The starting design is a nanobody (VHH) set against a putative bacteriophage-related protein from an unclassified Thiomonas, and it engages the target with all three CDRs. The target sequence may be just one domain of the protein.

Target: MQHQTAHTDPRALLRKSQIIGGAGQQPLLPIKNTTFYALIQAGKFPAPKKIGRSSFWPAAEVFAAIEKLTAEG

Starting design: EVQLVESGGGVVQPGGSLRLSCAASGSVLSILNSAWYRQAPGKQRELVALINILGTTRSADSVKGRFTISRVNAKDTVYLQMNSLRPEDTALYYCYMRTFSPDGFRSYWGQGTLVTVSS

In silico complex, binder last:
């Protein structure tokens, strides 16, 4: 269980594959690609920041969104 | 419209096992939280077990170590594996899901499936 230290840094930037999985990576939020973008469109997940041709998500915003999605209603 | 279809209830002897299933029908993009609740005659409905979108689980103390909630995201299905059943587990078991669908966030309850534990 250890070694998620990079994901506790609020300034870390995450790729989509680190969030929903892909290329053999374990997901932080195990949802389909279409659901991921639907959540962004609905304002329930942060929009990406573009750096060159790549999209990134600030880790602090990703964890805050996941916390809201896991909240019990 | 989403509907929850429960199955797996029945009559079983003490010490036996049952596996409850709950499948969401309709257009669902994601299941955020899923849970099983139960209601015995004359009692209030109580949480049995819950699994969130991350796969983190929580169980009532009375069933801890005996009941396991799990989910198969590809099938929009949640399960309750019930082992070492006791007469006090007799109840109507309800599935609950909080979902994200094309029409937004919604919560759904199943109609219930009866579990009877008797010798």
């Amino acid at each position: 269980m250890q070694h998620q230290t990079a994901h506790t840094d609020p300034r870390a930037l995450l790729r989509k594959s680190q969030i929903i999985g892909g290329a053999g990576q374990q997901p932080l939020l195990p949802i389909k690609n279409t659901t991921f973008y639907a959540l962004i469109q609905a304002g329930k997940f942060p929009a990406p920041k573009k750096i060159g041709r790549s999209s990134f998500w600030p880790a602090a915003e990703v964890f805050a969104a996941i916390e809201k999605l896991t909240a019990e209603g | 419209e989403v509907q929850l279809v429960e199955s797996g209830g029945g009559v079983v002897q003490p010490g036996g096992s049952l596996r409850l299933s709950c499948a969401a029908s309709g257009s669902v993009l994601s299941i955020l939280n899923s849970a099983w609740y139960r209601q015995a005659p004359g009692k209030q409905r109580e949480l049995v077990a819950l699994i969130n979108i991350l796969g983190t689980t929580r169980s009532a103390d009375s069933v801890k170590g005996r009941f396991t909630i799990s989910r198969v995201n590809a099938k929009d299905t949640v399960y309750l594996q019930m082992n070492s059943l006791r007469p006090e587990d007799t109840a109507l078991y309800y599935c609950y899901m909080r979902t994200f669908s094309p029409d937004g966030f919604r919560s759904y309850w199943g109609q219930g499936t009866l579990v009877t534990v008797s010798s």

Nothing here has been assayed: every structure and every effect on binding is a model's prediction. Residues are numbered sequentially along each chain, with no antibody numbering scheme.

In CDR1, the binder's L29 rests on target T35 and makes a backbone hydrogen bond with it, while N33 hydrogen-bonds to the backbone of target A71. In CDR2, I53 lies against target L29 and I31, L54 against target L29, I66 and T70, and N52 against target T70. Target E72 meets the binder's L50 and forms a salt bridge with its R58. In CDR3, F100 covers target T35, A38, L39 and A42, and F105 sits against target L39, K44 and L69.

Every edit is to the binder. Each trial is built on the best design so far, called the reference, and compared with it.

The thing to know about trial 1, S to R at position 30, is that it is predicted to weaken the interaction with the target. In the reference, this CDR1 serine only grazes target I31 and T35. The arginine variant has no reliable pose, so its contacts are unknown, but a long, charged side chain may be hard to accommodate there. The edit is dropped.

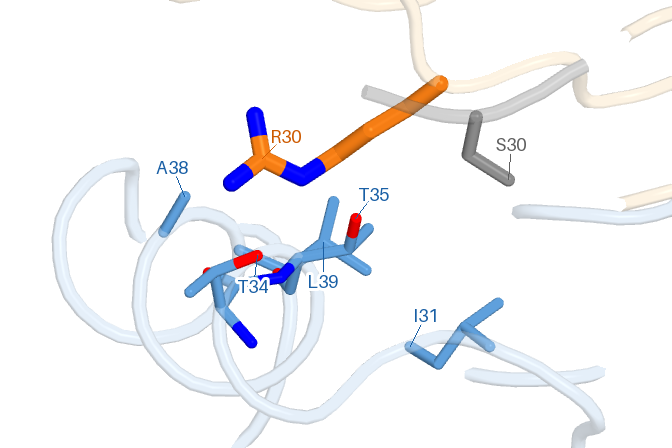
S to R at position 30, laid onto the earlier design's pose near target I31, T35 and L39, with the old side chain gray, the new one orange and target residues blue. Here and below, any dashes link polar atoms that lie close in one sampled model; the text counts only contacts that most of the models share.

In trial 2, N to D at position 33 appears to impair predicted binding. N33, in CDR1, hydrogen-bonds to the backbone of target A71, and with aspartate the complex cannot be placed with confidence. Aspartate keeps the shape but cannot donate a hydrogen bond, and it may bring an unwelcome negative charge near target E72. N33 stays.

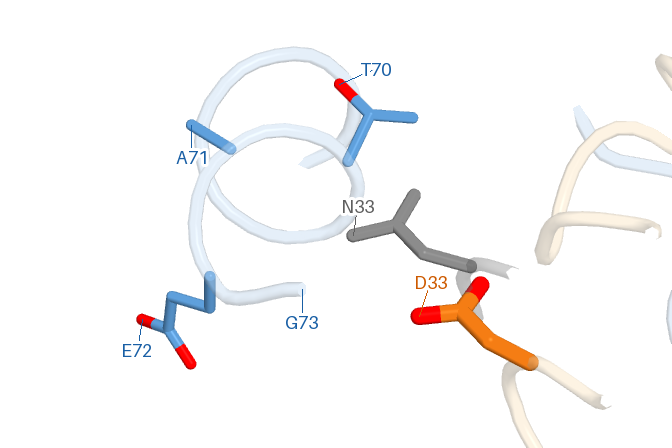
N to D at position 33, with target T70, A71, E72 and G73.

Trial 3 raises a flag on L to H at position 29 together with R to G at position 58: a possible loss of predicted affinity. The binder's L29 lies on target T35, and R58 pairs with target E72. The variant's pose is uncertain. Glycine cannot make that salt bridge, which is a plausible cost, but this trial cannot separate the two edits. Neither is kept.

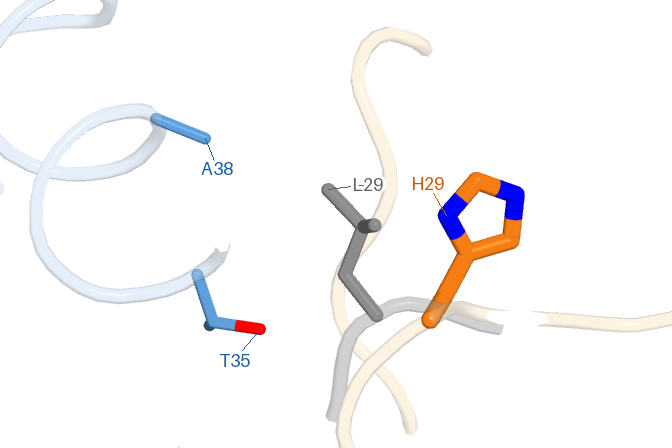
L to H at position 29, with target T35 and A38.

Introduce F to K at position 100, as trial 4 does, and what you get is a large decline in predicted binding. F100 spreads its ring from CDR3 over target T35, A38, L39 and A42, a mostly nonpolar helical surface. The lysine variant finds no dependable pose, probably because a narrow, charged side chain is a poor cover for that surface. F100 stays.

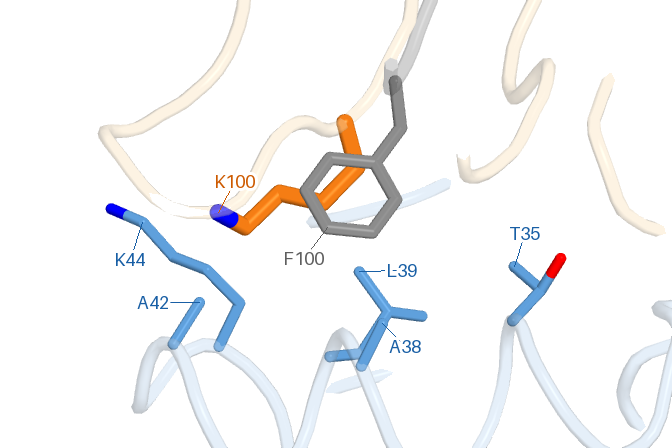
F to K at position 100, with target T35, A38, L39, A42 and K44.

The thing to know about trial 5, L to S at position 29, is that it leaves the modelled interaction about where it was. Serine gives up leucine's hold on target T35 and makes no lasting contact of its own. Elsewhere, the binder's I53 moves from target L29 and I31 to P30, and its F105 leaves target L39. Its R98 gains a hydrogen bond to the backbone of target L69, and its P102 meets target A38. These shifts may offset one another, and the leucine looks dispensable. The reference is unchanged.

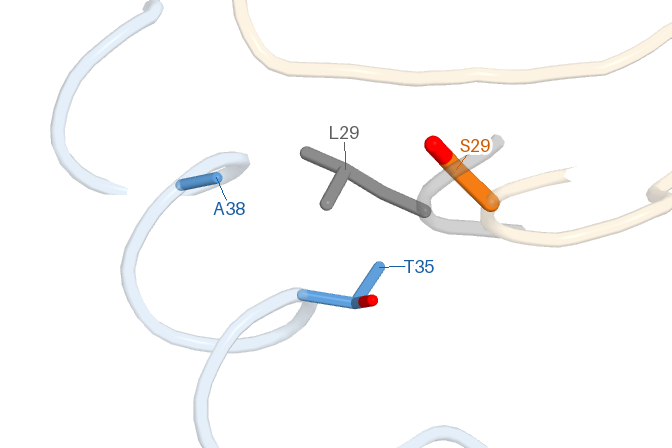
L to S at position 29, with target T35 and A38.

In trial 6, S to N at position 30 appears to impair modelled binding. Serine's light touch on target I31 and T35 gives way to an unresolved pose. Asparagine is uncharged, so charge alone would not account for both this result and the arginine one. Both side chains reach farther than serine, which suggests limited room. The edit is not kept.

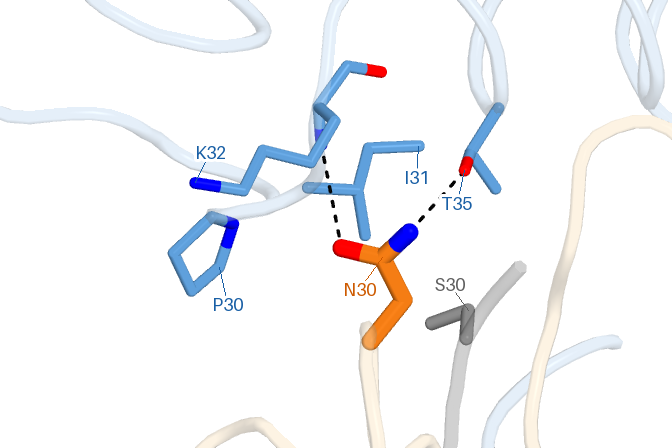
S to N at position 30, with target P30, I31, K32 and T35.

Trial 7 puts a flag on I to D at position 53: a possible drop in computed affinity. This CDR2 isoleucine lies against target L29 and I31, both nonpolar loop residues. No trustworthy pose emerges with aspartate, whose charge would presumably shed water there without finding a partner. I53 stays.

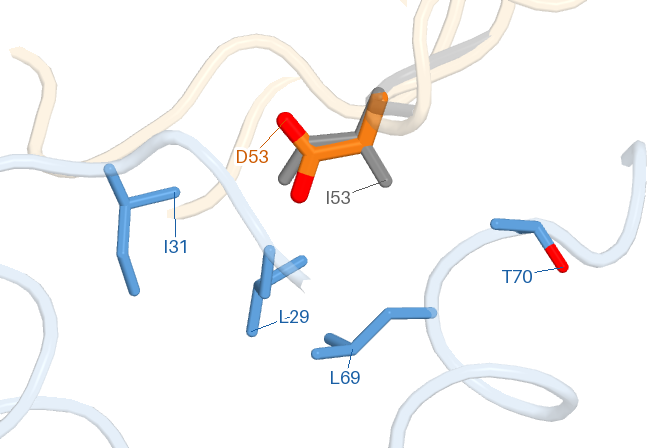
I to D at position 53, laid onto the earlier design's pose, with target L29, I31, L69 and T70.

Introduce F to W at position 105, in trial 8, and predicted binding declines. F105, in CDR3, fits against target L39, K44 and L69. Tryptophan is also aromatic, yet the variant does not settle into a clear pose. Its larger ring system may not fit among those side chains. The edit is discarded.

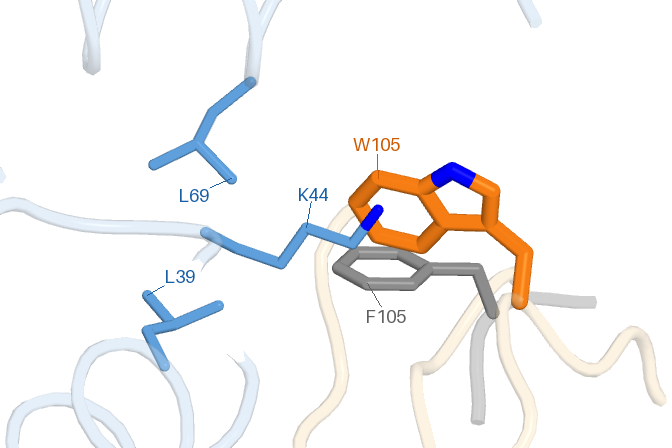
F to W at position 105, with target L39, K44 and L69.

The thing to know about trial 9, F to Y at position 105, is that it weakens the predicted interaction. Tyrosine adds only a hydroxyl to the ring that meets target L39, K44 and L69, but the pose is again uncertain. Taken with tryptophan, this suggests a site with little tolerance for added bulk or polarity. F105 stays.

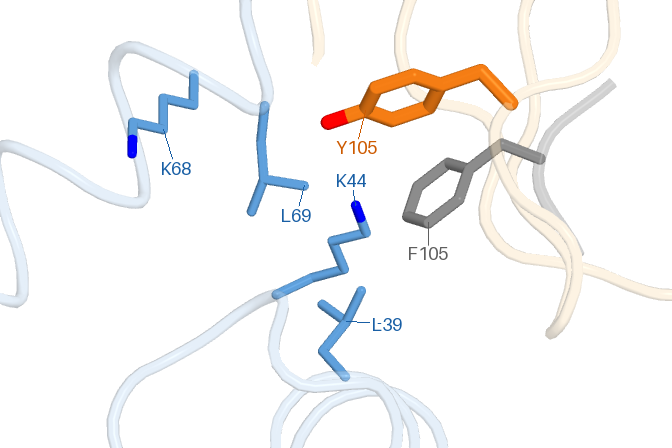
F to Y at position 105, laid onto the earlier design's pose, with target L39, K44, K68 and L69.

In trial 10, S to T at position 30 appears to improve predicted binding greatly. Where serine only brushed the target, threonine both hydrogen-bonds to target T35 and nestles against it. It keeps the hydroxyl and adds a methyl, filling space close to the backbone without the reach of asparagine or arginine.

The binder's I53 also moves from target L29 and I31 to P30, its R98 bonds to the backbone of target L69, and its F105 leaves target L39. The same shifts brought no net gain in trial 5, so the direct contact with target T35 is the likelier cause. This variant becomes the reference.

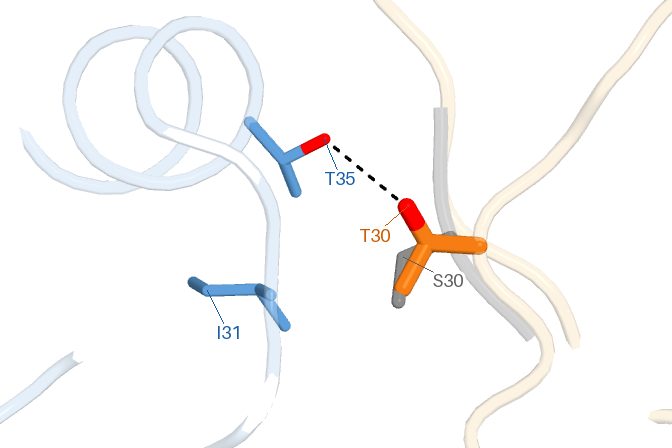
S to T at position 30, with target I31 and T35.

The flag on trial 11, R to K at position 98, is that it may do nothing for predicted affinity. In the reference, this CDR3 arginine hydrogen-bonds to the backbone of target L69 and A71. Lysine only skims target K68, L69 and A71. Losing the bonds costs little, so they may be secondary, or the retained positive charge may be enough. The reference keeps R98.

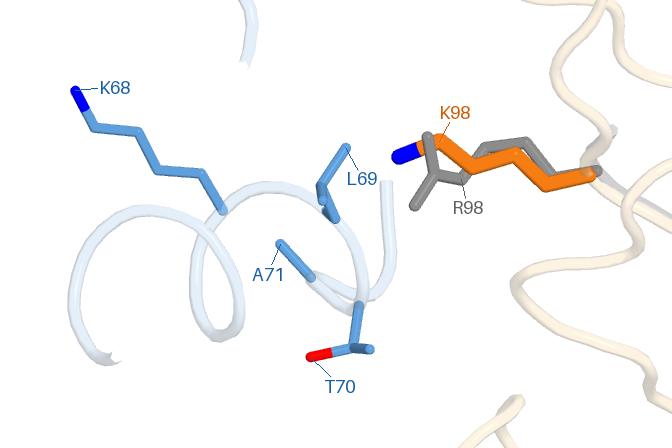
R to K at position 98, with target K68, L69, T70 and A71.

Introduce F to Y at position 100 and F to N at position 105, as in trial 12, and what you get is a steep decline in modelled binding. In the reference, F100 covers target T35, A38 and L39, and F105 meets target K44 and L69. The variant has no well-defined pose. Both edits add polarity to largely nonpolar contacts, and asparagine also removes a ring, but their shares of the loss are unknown. Both are dropped.

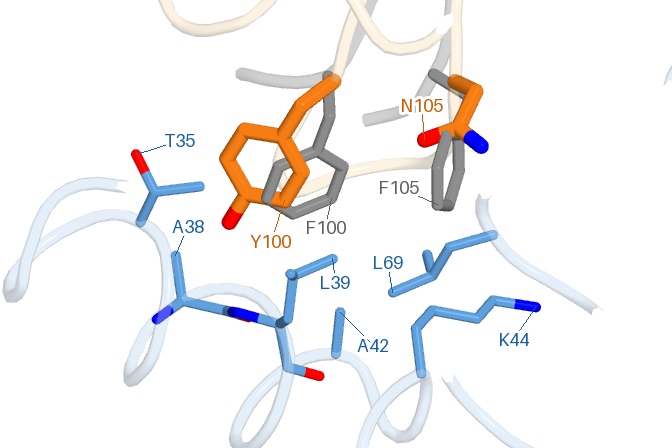
F to Y at position 100 and F to N at position 105, laid onto the earlier design's pose, with target T35, A38, L39, A42, K44 and L69.

The thing to know about trial 13, I to S at position 53, is that it is predicted to weaken the interaction severely. I53 now rests on target P30, and the serine variant cannot be reliably positioned. Since neutral serine and charged aspartate both fare poorly, the position probably needs nonpolar bulk, whether to meet the target loop or to support CDR2 itself. I53 stays.

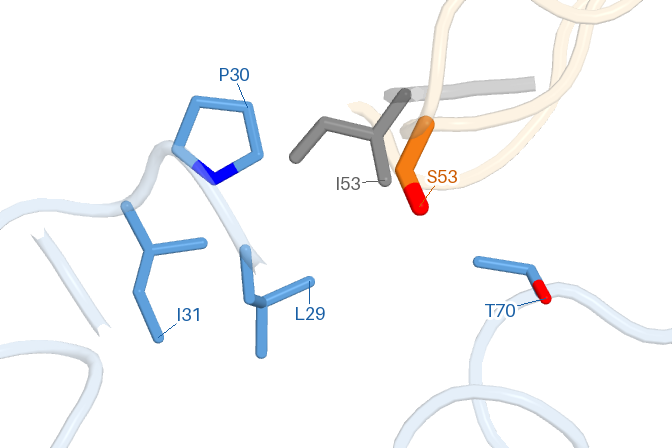
I to S at position 53, laid onto the earlier design's pose, with target L29, P30, I31 and T70.

In trial 14, L to F at position 32 appears to improve computed binding. The CDR1 leucine hardly reaches target L69, whereas phenylalanine lies against both target L39 and L69. The binder's F105 also regains its contact with target L39. The broader ring seems to fill a nonpolar gap that leucine left open. This variant is the new reference.

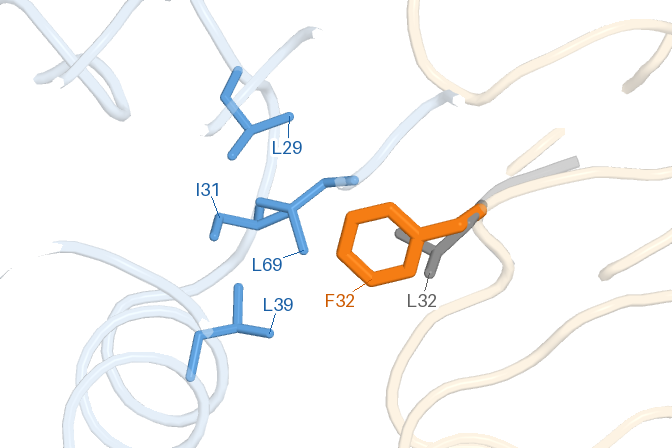
L to F at position 32, with target L29, I31, L39 and L69.

Trial 15 raises a flag on V to G at position 28 together with T to I at position 99: a possible gain in predicted affinity. Neither position, in CDR1 and CDR3 respectively, holds a consistent contact with the target before or after, so the contacts do not explain the result. An effect on loop shape is conceivable, and neither edit can be credited alone. Both are carried into the reference.

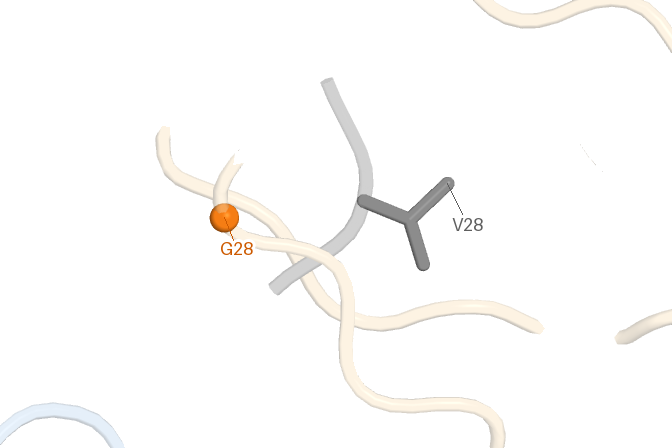
V to G at position 28, with the old binder laid onto the new pose and no target residue close enough to be drawn.

Introduce F to M at position 32, in trial 16, and predicted binding falls sharply. In the current reference, F32 sits against target L69. Methionine does too, although the binder's N52 loses its contact with target T70. That small change says little about so large a loss. With leucine also behind phenylalanine here, a rigid, flat ring seems to offer something that aliphatic side chains do not. F32 stays.

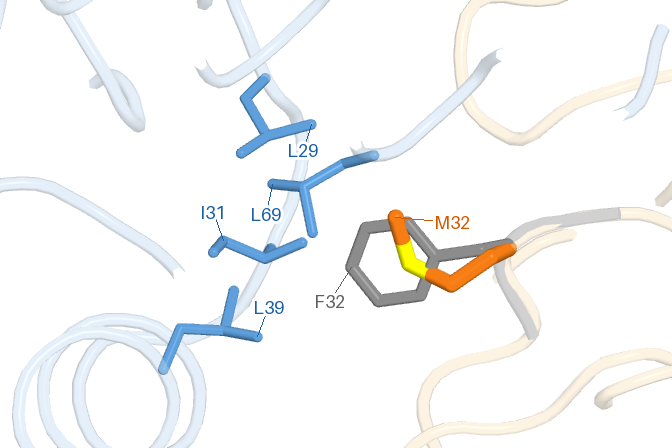
F to M at position 32, with target L29, I31, L39 and L69.

The thing to know about trial 17, L to D at position 50 with F to L at position 100, is that it greatly weakens the modelled interaction. The binder's L50 touches target E72, and its F100 spans target T35, A38, L39 and A42. The variant's pose is unreliable. Aspartate would put like charges side by side, and leucine offers less surface than the ring, so either could be responsible. Neither is kept.

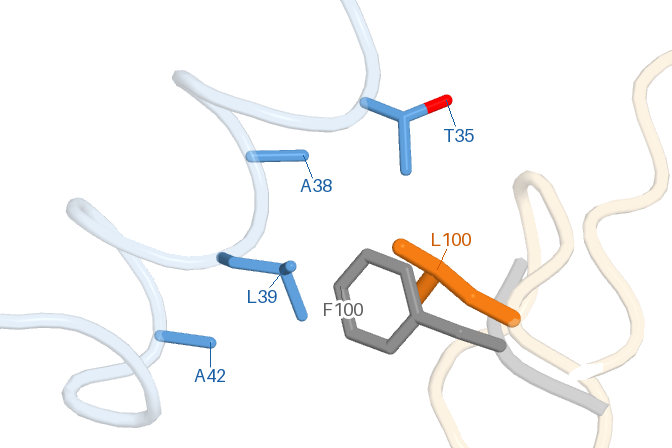
F to L at position 100, with target T35, A38, L39 and A42.

In trial 18, F to L at position 100 on its own appears to impair predicted binding severely. Leucine keeps target L39 but loses T35, A38 and A42, and the binder's F105 also comes off target L39. Being nonpolar is apparently not enough, and the breadth of the ring seems to matter. This edit alone gives a large loss, which leaves the cost of aspartate at position 50 unsettled. F100 stays.

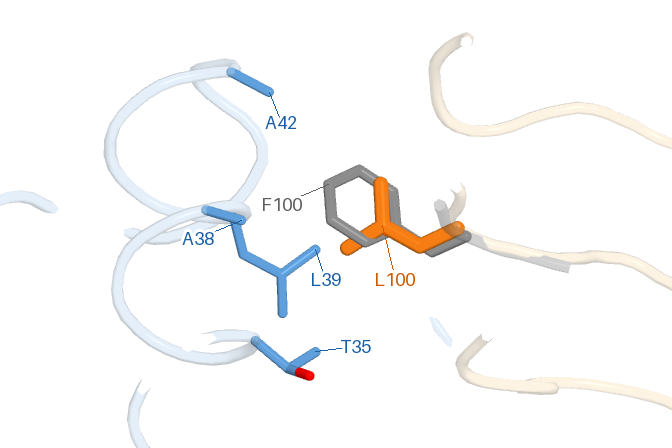
F to L at position 100, with target T35, A38, L39 and A42.

Trial 19 puts a flag on T to I at position 30 together with F to M at position 100: a possible large loss of predicted affinity. Isoleucine still leans on target T35 but has no hydroxyl to make threonine's hydrogen bond. Methionine reaches target A38, L39 and A42 but not T35, and the binder's F105 loses target L39. Both edits loosen the hold on target T35, though the loss cannot be assigned to either. Both are dropped.

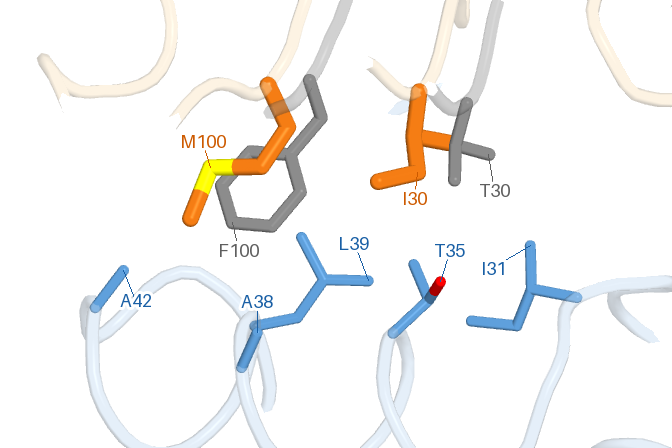
F to M at position 100 and T to I at position 30, with target I31, T35, A38, L39 and A42.

The best design overall comes from trial 15. It carries V to G at position 28, S to T at position 30, L to F at position 32 and T to I at position 99. It is predicted to bind far better than the start, and its interface is modelled with confidence.

Final design: EVQLVESGGGVVQPGGSLRLSCAASGSGLTIFNSAWYRQAPGKQRELVALINILGTTRSADSVKGRFTISRVNAKDTVYLQMNSLRPEDTALYYCYMRIFSPDGFRSYWGQGTLVTVSS

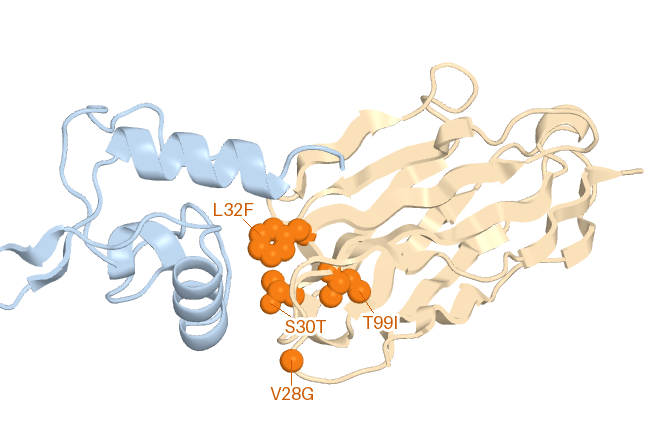
The whole final complex, with the target pale blue, the binder pale orange and the side chains that differ from the start as orange spheres.

Against this target, the predictions favor phenylalanines over the largely nonpolar surface around target L39 and L69. The binder's F100 covers target T35, A38, L39 and A42, its F105 meets target L39, K44 and L69, and its F32 adds to the packing on target L69. At binder position 30 they favor threonine, a compact side chain that can both pack against target T35 and hydrogen-bond to it.

Around that core, the predictions favor isoleucine at binder position 53, although it has no steady target contact in the final model, and asparagine at position 33, which now bonds to the backbone of target T70. The binder's L50 and R58 at target E72, N52 at target T70, and L54 at target L29 and T70 are also part of the interface, but none is tested alone. Binder positions 29 and 98 look more forgiving, accepting serine and lysine respectively, and the benefit of G28 and I99 is known only as a pair.

The predictions argue against longer side chains at binder position 30, aspartate at 33, and small polar or acidic residues at 53. They also argue against giving up the ring at 32 or 100, or enlarging it at 105. Even conservative swaps at these three aromatic positions lower predicted binding, so shape seems to count as much as hydrophobicity.